A binder for this site on a Nudix hydrolase family protein from Bacillales faced a mixed chemical problem. The surface, built largely from β-strands, presented backbone groups needing hydrogen-bond partners alongside nonpolar and charged side chains. All structures and mutation effects described here were computed predictions, not measurements.

Target sequence: MEFWQGASAVCVNDQRQLLMVKQGTPEEVKTWALPGGGKNKDETIEECCVREVWEETGYIARAIRELHVKHTQIEPFRVQVHYILIEIVGGNINIQDPDDLLSEWNG

Starting minibinder, with three helices and one strand: RLQLLQLIRKGENFVREKVEFLTKEQVEEAIEEAYERYGSDPENPPDEDPVEIQRAAFENKPYFQ

This is the structural model for those sequences.
């Protein structure tokens, strides 16, 4: 059984609204989800969370603390999702690299 | 399942349509819509964690302590 570990970001603004991304594959109906994704070996979970927020929203975030870890299984994976409280410290001028692997956006 | 698989495999083929801050009611509607679209598939139930997280956040309570 394979192990998968990742992070999802929790960010609430002054108006008590939750940061979310509507996304999916091109063929599917897009759905709202928290920003997030899988952890790379070269980063911590907090770094993963901040990176994924930047990649998916263009916001630059700071991790505050871990709120929860969800443990579940989706064959063939054992899945661990860390929910990280973040705050936005900059960014999001409508930005960069949303759904492409490439970093040549230079963003 | 589909949402968790998307989280696991995100990055290669995803299209991001919108980034928004959603109200409590909008988050609840988003989950209900996902439930209607995927909840009839017993192998792919909706992920309700955003609802619980939003409730804790909107009530200014720790999600886990």

Mutations always refer to the binder, and target residues are identified as such.

## Mutant 1: R1L, R16I, V19D

N-terminal R1 touched target I74. On the binder strand, R16 lay against target V21 and E56 and hydrogen-bonded to the backbone of target E55 and E56, while V19 touched target T57. Predicted affinity fell sharply, and no reliable complex was modelled. Replacing arginine and adding a carboxylate near an acidic helix may both have been costly, but the effects were not separated.

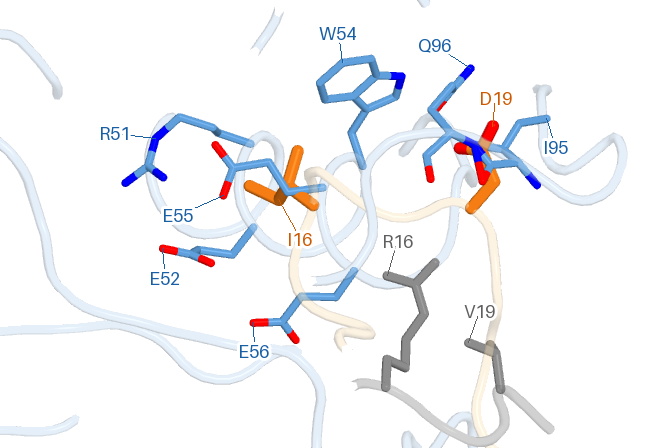
R16I and V19D laid onto the earlier pose near target E52, E55 and E56, with old side chains gray, new ones orange and target residues blue. These views use one predicted model apiece and draw its polar contacts as dashes; the text counts only contacts that most of the models share.

## Mutant 2: L7I

L7, in the first helix, packed against target W4, G36 and V81. Predicted affinity was essentially unchanged. Isoleucine made no consistent target contact, suggesting that this packing was not critical. The starting design was retained.

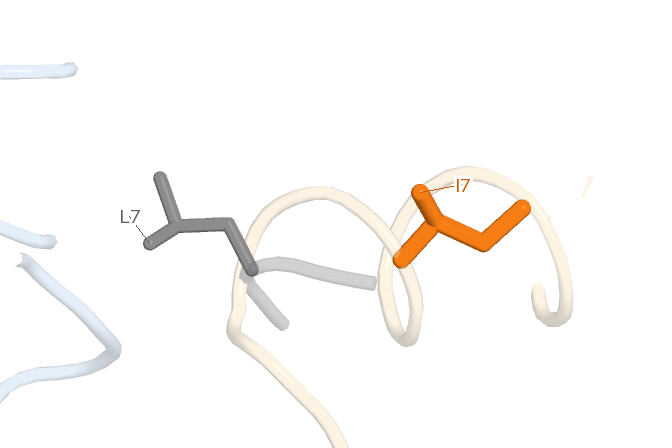
L7I, with the old binder laid onto the new pose and no target residue close enough to draw.

## Mutant 3: R1K, L22A, F58D

R1 touched target I74. L22, at the strand's end, paired with the backbone of target L18 and covered target M20 and W32. F58, in the third helix, contacted target V12, R16 and Q17. The mutant was predicted to bind far more weakly and had no dependable pose. Losing two large hydrophobic side chains was a plausible cause.

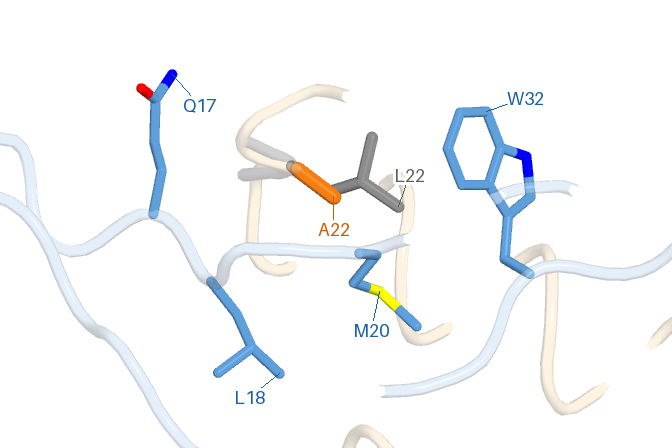
L22A beside target Q17, L18, M20 and W32.

## Mutant 4: L4F, I8R, I53Q

In the first helix, L4 met target I74, and I8 met target W4 and F77. I53, in the third, rested on target V10 and Y83. The mutations were predicted to destabilize the complex severely, leaving its geometry uncertain. Added bulk or polar groups at these nonpolar contacts could have been responsible.

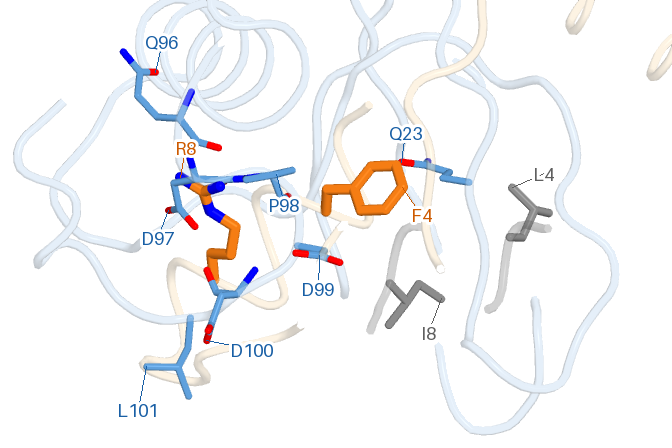
L4F and I8R laid onto the earlier pose, with target Q23, D97, P98 and D99.

## Mutant 5: L5H, K18R, L22Y

L5, in the first helix, touched target I74. Strand residue K18 paired with target K22, close to its like charge, and contacted target W32. L22 covered target M20 and W32. Predicted affinity fell. The new residues kept most of these contacts, and Y22 added a hydrogen bond to target W32, but binder V27 lost target M20. Tyrosine may have fitted less well than leucine, although the contacts did not establish a cause.

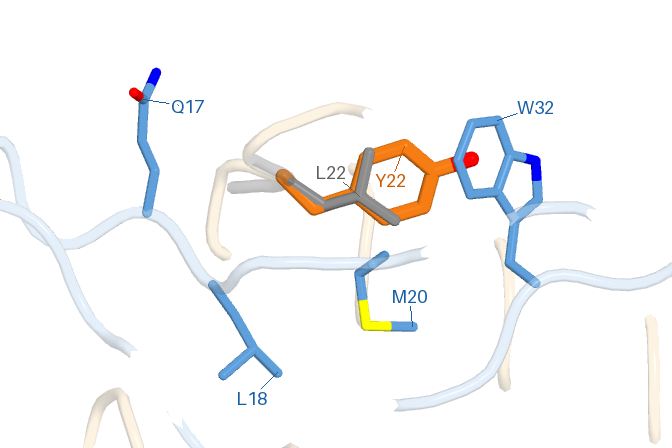
L22Y with target Q17, L18, M20 and W32.

## Mutant 6: F14N, K18L, L22S

F14, in the loop before the strand, lay along target Q23, G24 and T25. K18 and L22 paired with target K22 and L18, respectively, and both touched target W32. Much weaker binding was predicted, with no credible pose. The small polar replacements at 14 and 22 probably removed packing that supported both ends of the strand.

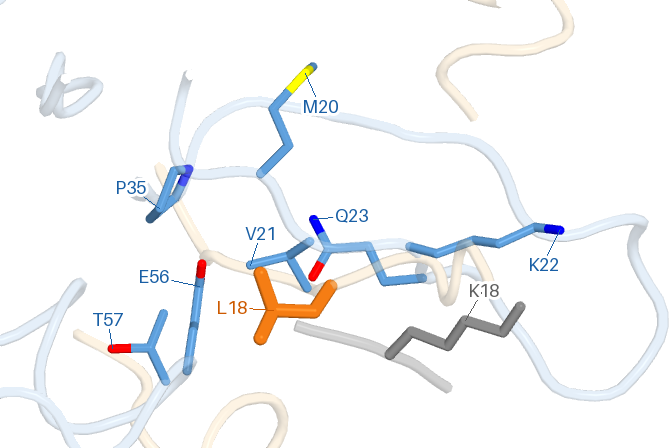
K18L laid onto the earlier pose near target M20, V21, K22 and Q23.

## Mutant 7: L2I

L2, in the first helix, had no persistent target contact. The swap left predicted affinity about level. I2 only grazed target T31, as expected of a peripheral position, and the mutant was not adopted.

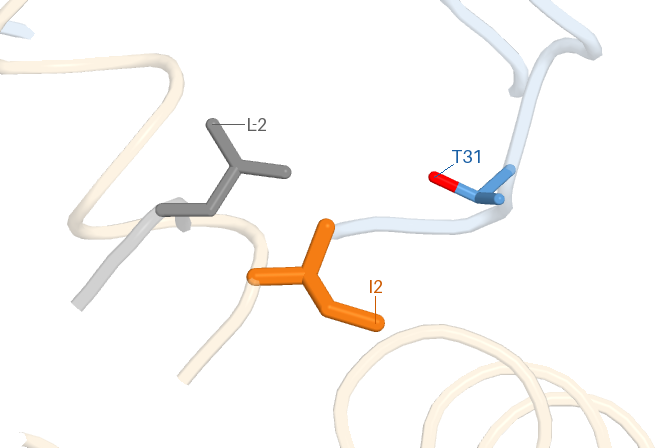
L2I and target T31, with the old binder laid onto the new pose.

## Mutant 8: E20I

Strand residue E20 paired with the backbone of target M20 and lay against target W32. This mutant was predicted to bind more weakly, and its pose could not be assigned with confidence. Although isoleucine generally suits strands, its branched, nonpolar side chain may have fitted beside the tryptophan less well than a flexible one with a polar tip.

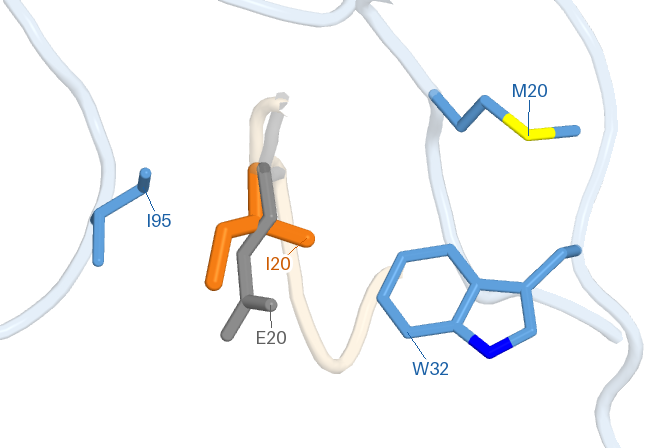
E20I near target M20, W32 and I95.

## Mutant 9: L5Q, R37Y, Q54R

L5 touched target I74, R37 in the second helix touched target V29, and Q54 in the third brushed target L18. Predicted affinity barely moved. Q5 and Y37 kept their partners, while R54 made no lasting contact, suggesting tolerance of varied chemistry here. The starting design remained the best design so far.

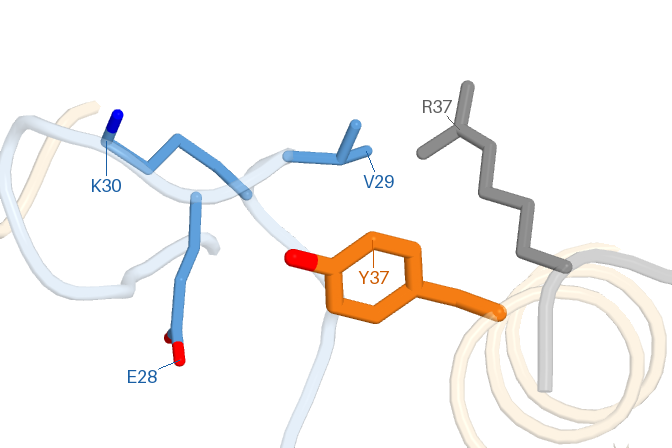
R37Y beside target E28, V29 and K30.

## Mutant 10: P50E

P50, early in the third helix, did not regularly contact the target. Predicted affinity rose. E50 hydrogen-bonded to the backbone of target L34 and packed against target L34 and Y83, and binder Q54 also reached target L34. Glutamate apparently had the length to bridge the gap and a carboxylate to accept a backbone hydrogen bond. This became the best design so far, and P50E was carried forward.

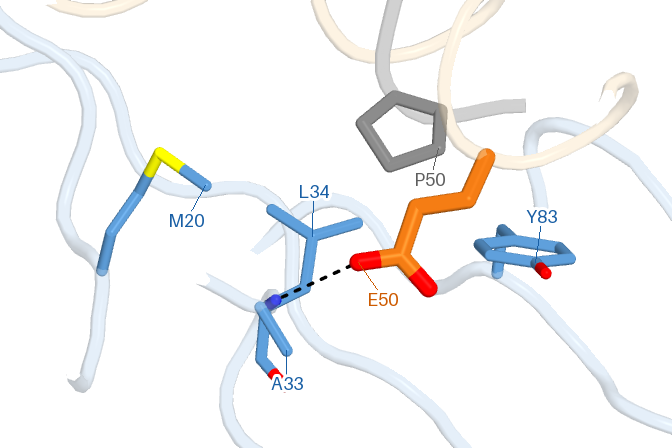
P50E with target M20, A33, L34 and Y83.

## Mutant 11: I8V, F21R, E59F

I8 touched target W4, and E59 in the third helix had no regular partner. Strand residue F21 sat among target C11, N13, Q17, L19, Y59 and I88. Relative to the P50E design, predicted affinity dropped steeply, and no trustworthy pose emerged. Placing a charge in the largely nonpolar site of F21 was the likeliest cause, though it was not tested alone.

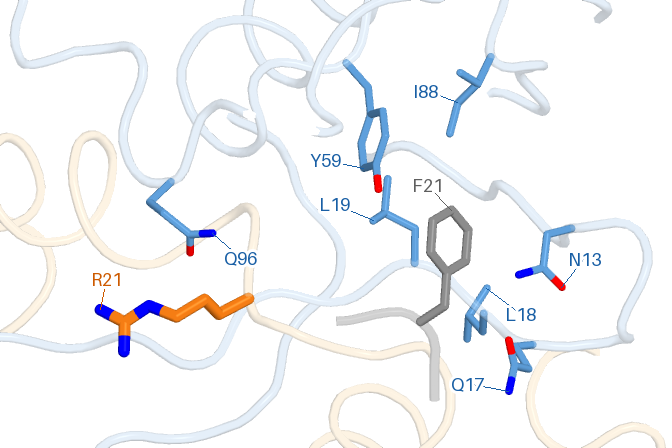
F21R laid onto the earlier pose among target N13, Q17, L19, Y59 and I88.

## Mutant 12: D47G

D47, in the loop before the third helix, formed a salt bridge with target K70. The mutation was predicted to destabilize the complex. G47 no longer engaged the target, and new contacts elsewhere did not compensate. The lost charge pair probably mattered, and glycine may also have loosened the loop.

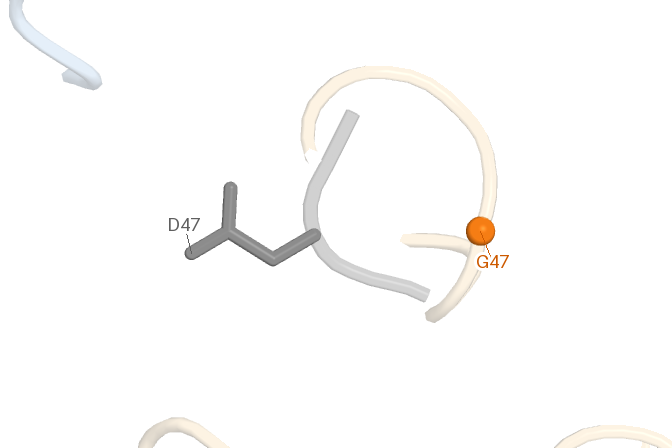
D47G, with the old binder laid onto the new pose and no target residue within drawing range.

## Mutant 13: L2I, L4V, A34M

L4 packed against target I74, whereas L2 and the second-helix residue A34 lacked stable contacts. The mutant was predicted to bind more tightly than the P50E design. V4 touched target K70, I74 and V81, M34 reached target T31, and I2 remained uninvolved. Binder Q6 also gained a hydrogen bond to target T31.

The smaller valine may have let the first helix settle closer while methionine filled a gap. L2I alone had been neutral, pointing to the other two mutations without distinguishing them. All three were kept in the new best design so far.

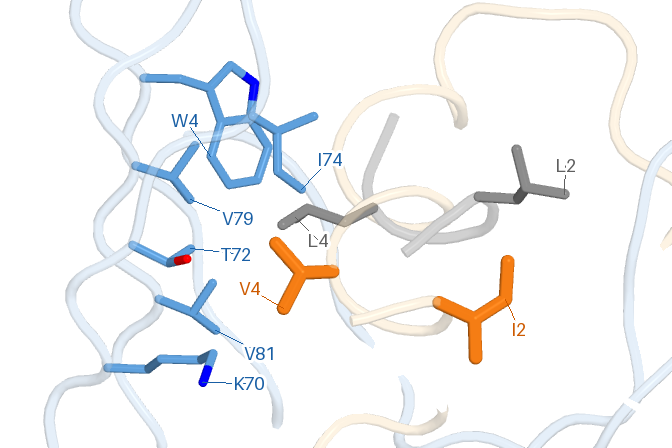
L4V and L2I with target W4, K70, I74 and V81.

## Mutant 14: E20Q

E20 still paired with target M20 and touched target W32. No appreciable change in affinity was predicted, and the mutation was not kept. Q20 preserved both interactions. Taken with E20I, this suggested that side-chain shape or polarity mattered more than negative charge.

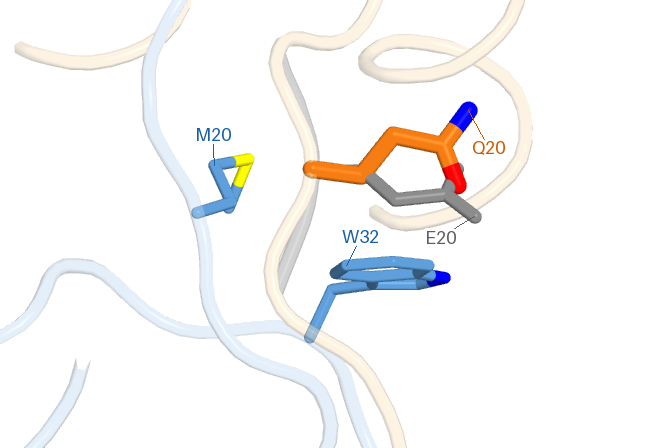
E20Q beside target M20 and W32.

## Mutant 15: L5A, L22A, R37H

L5 now only skimmed target I74, L22 covered target M20 and W32, and R37 touched target V29. Predicted affinity declined. A5 and H37 retained their contacts, but A22 kept only its backbone pairing with target L18. Lost packing at 22 was the probable cause, consistent with the weaker predictions for every mutant that replaced this leucine.

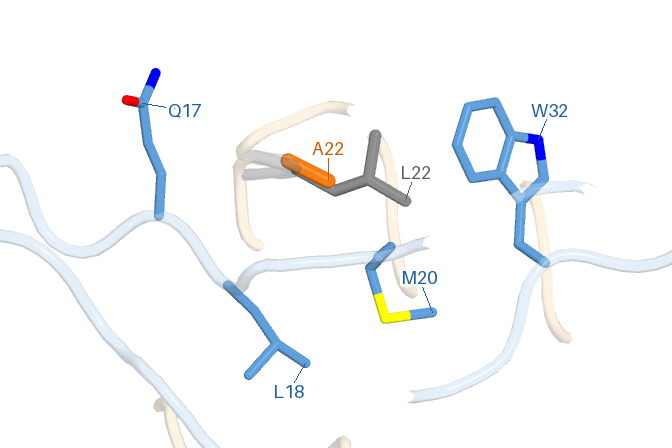
L22A with target Q17, L18, M20 and W32.

## Mutant 16: Q6R, V15I, E20R

Q6, in the first helix, hydrogen-bonded to target T31. V15 began the strand, pairing with target G24 and touching target P26 and K30, while E20 lay against target W32. The mutant was predicted to bind about as tightly as the best design so far and was not adopted. R6 added a salt bridge to target E28, perhaps offset by contacts lost at binder I8, K10 and I15. R20 preserved the pairing and packing, again suggesting that a flexible polar residue sufficed there, whatever its charge.

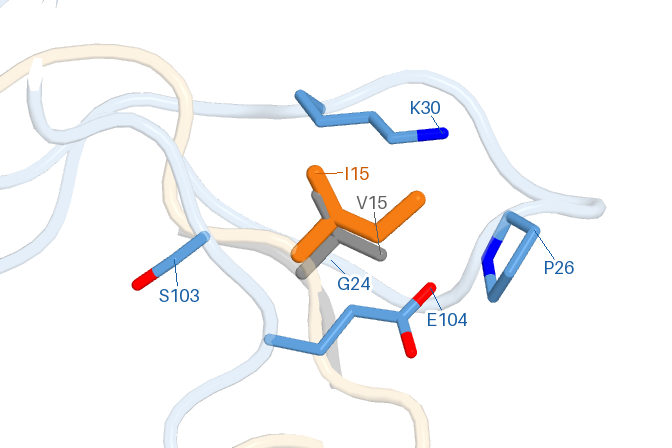
V15I near target G24, P26 and K30.

## Mutant 17: A30V

A30, in the second helix, rested against target W32. Predicted affinity held steady. V30 made the same contact, so the extra bulk appeared tolerated but unhelpful, and alanine was retained.

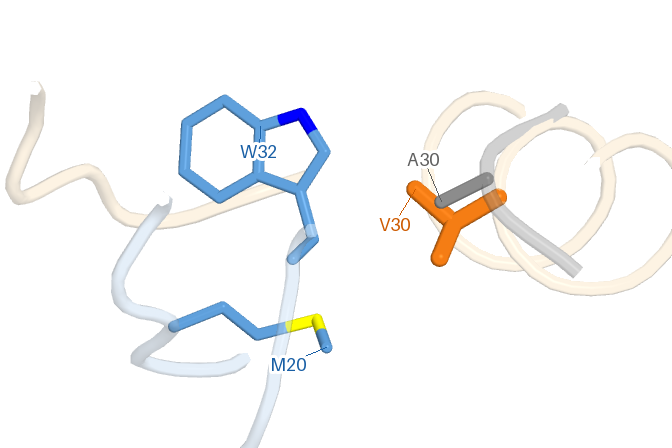
A30V with target M20 and W32.

## Final design and requirements of the site

Mutant 13 was the best design overall. It carried L2I, L4V, A34M and P50E, had a confidently modelled interface, and was predicted to bind far more tightly than the starting design.

Final sequence: RIQVLQLIRKGENFVREKVEFLTKEQVEEAIEEMYERYGSDPENPPDEDEVEIQRAAFENKPYFQ

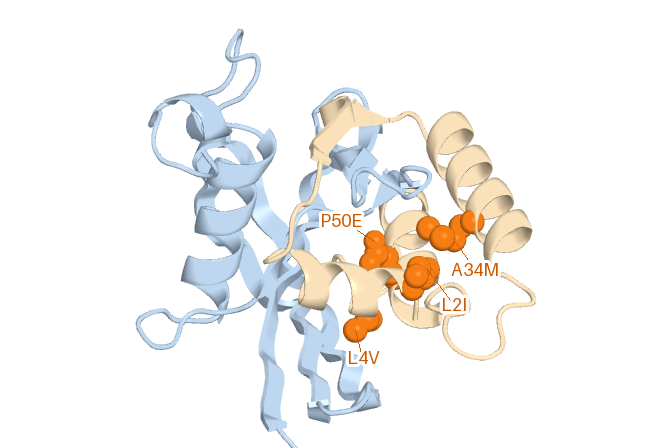
The final complex, with the target pale blue, the binder pale orange and side chains that differ from the start as orange spheres.

The predictions favored a binder strand, residues 15 to 22, paired with target L18 to G24 and supported by hydrophobic side chains. These included F21 against target L19, Y59 and I88, and L22 over target M20 and W32. F14, I8, I53 and F58 added packing around the strand. The evidence for all these residues came from combined mutations, so their individual contributions remained uncertain.

Around this core, the predictions favored aspartate at 47 opposite target K70 and glutamate at 50 reaching the backbone of target L34, each supported by a single mutation. Valine at 4 near target I74 and V81 and methionine at 34 against target T31 were favored as a pair, alongside L2I. Position 20 accepted glutamate, glutamine or arginine.

The changes to avoid, by these predictions, were isoleucine at 20, glycine at 47 and, less certainly, shrinking or enlarging L22, putting polar or charged groups at the hydrophobic anchors, or removing positive and adding negative charge near target E55 and E56.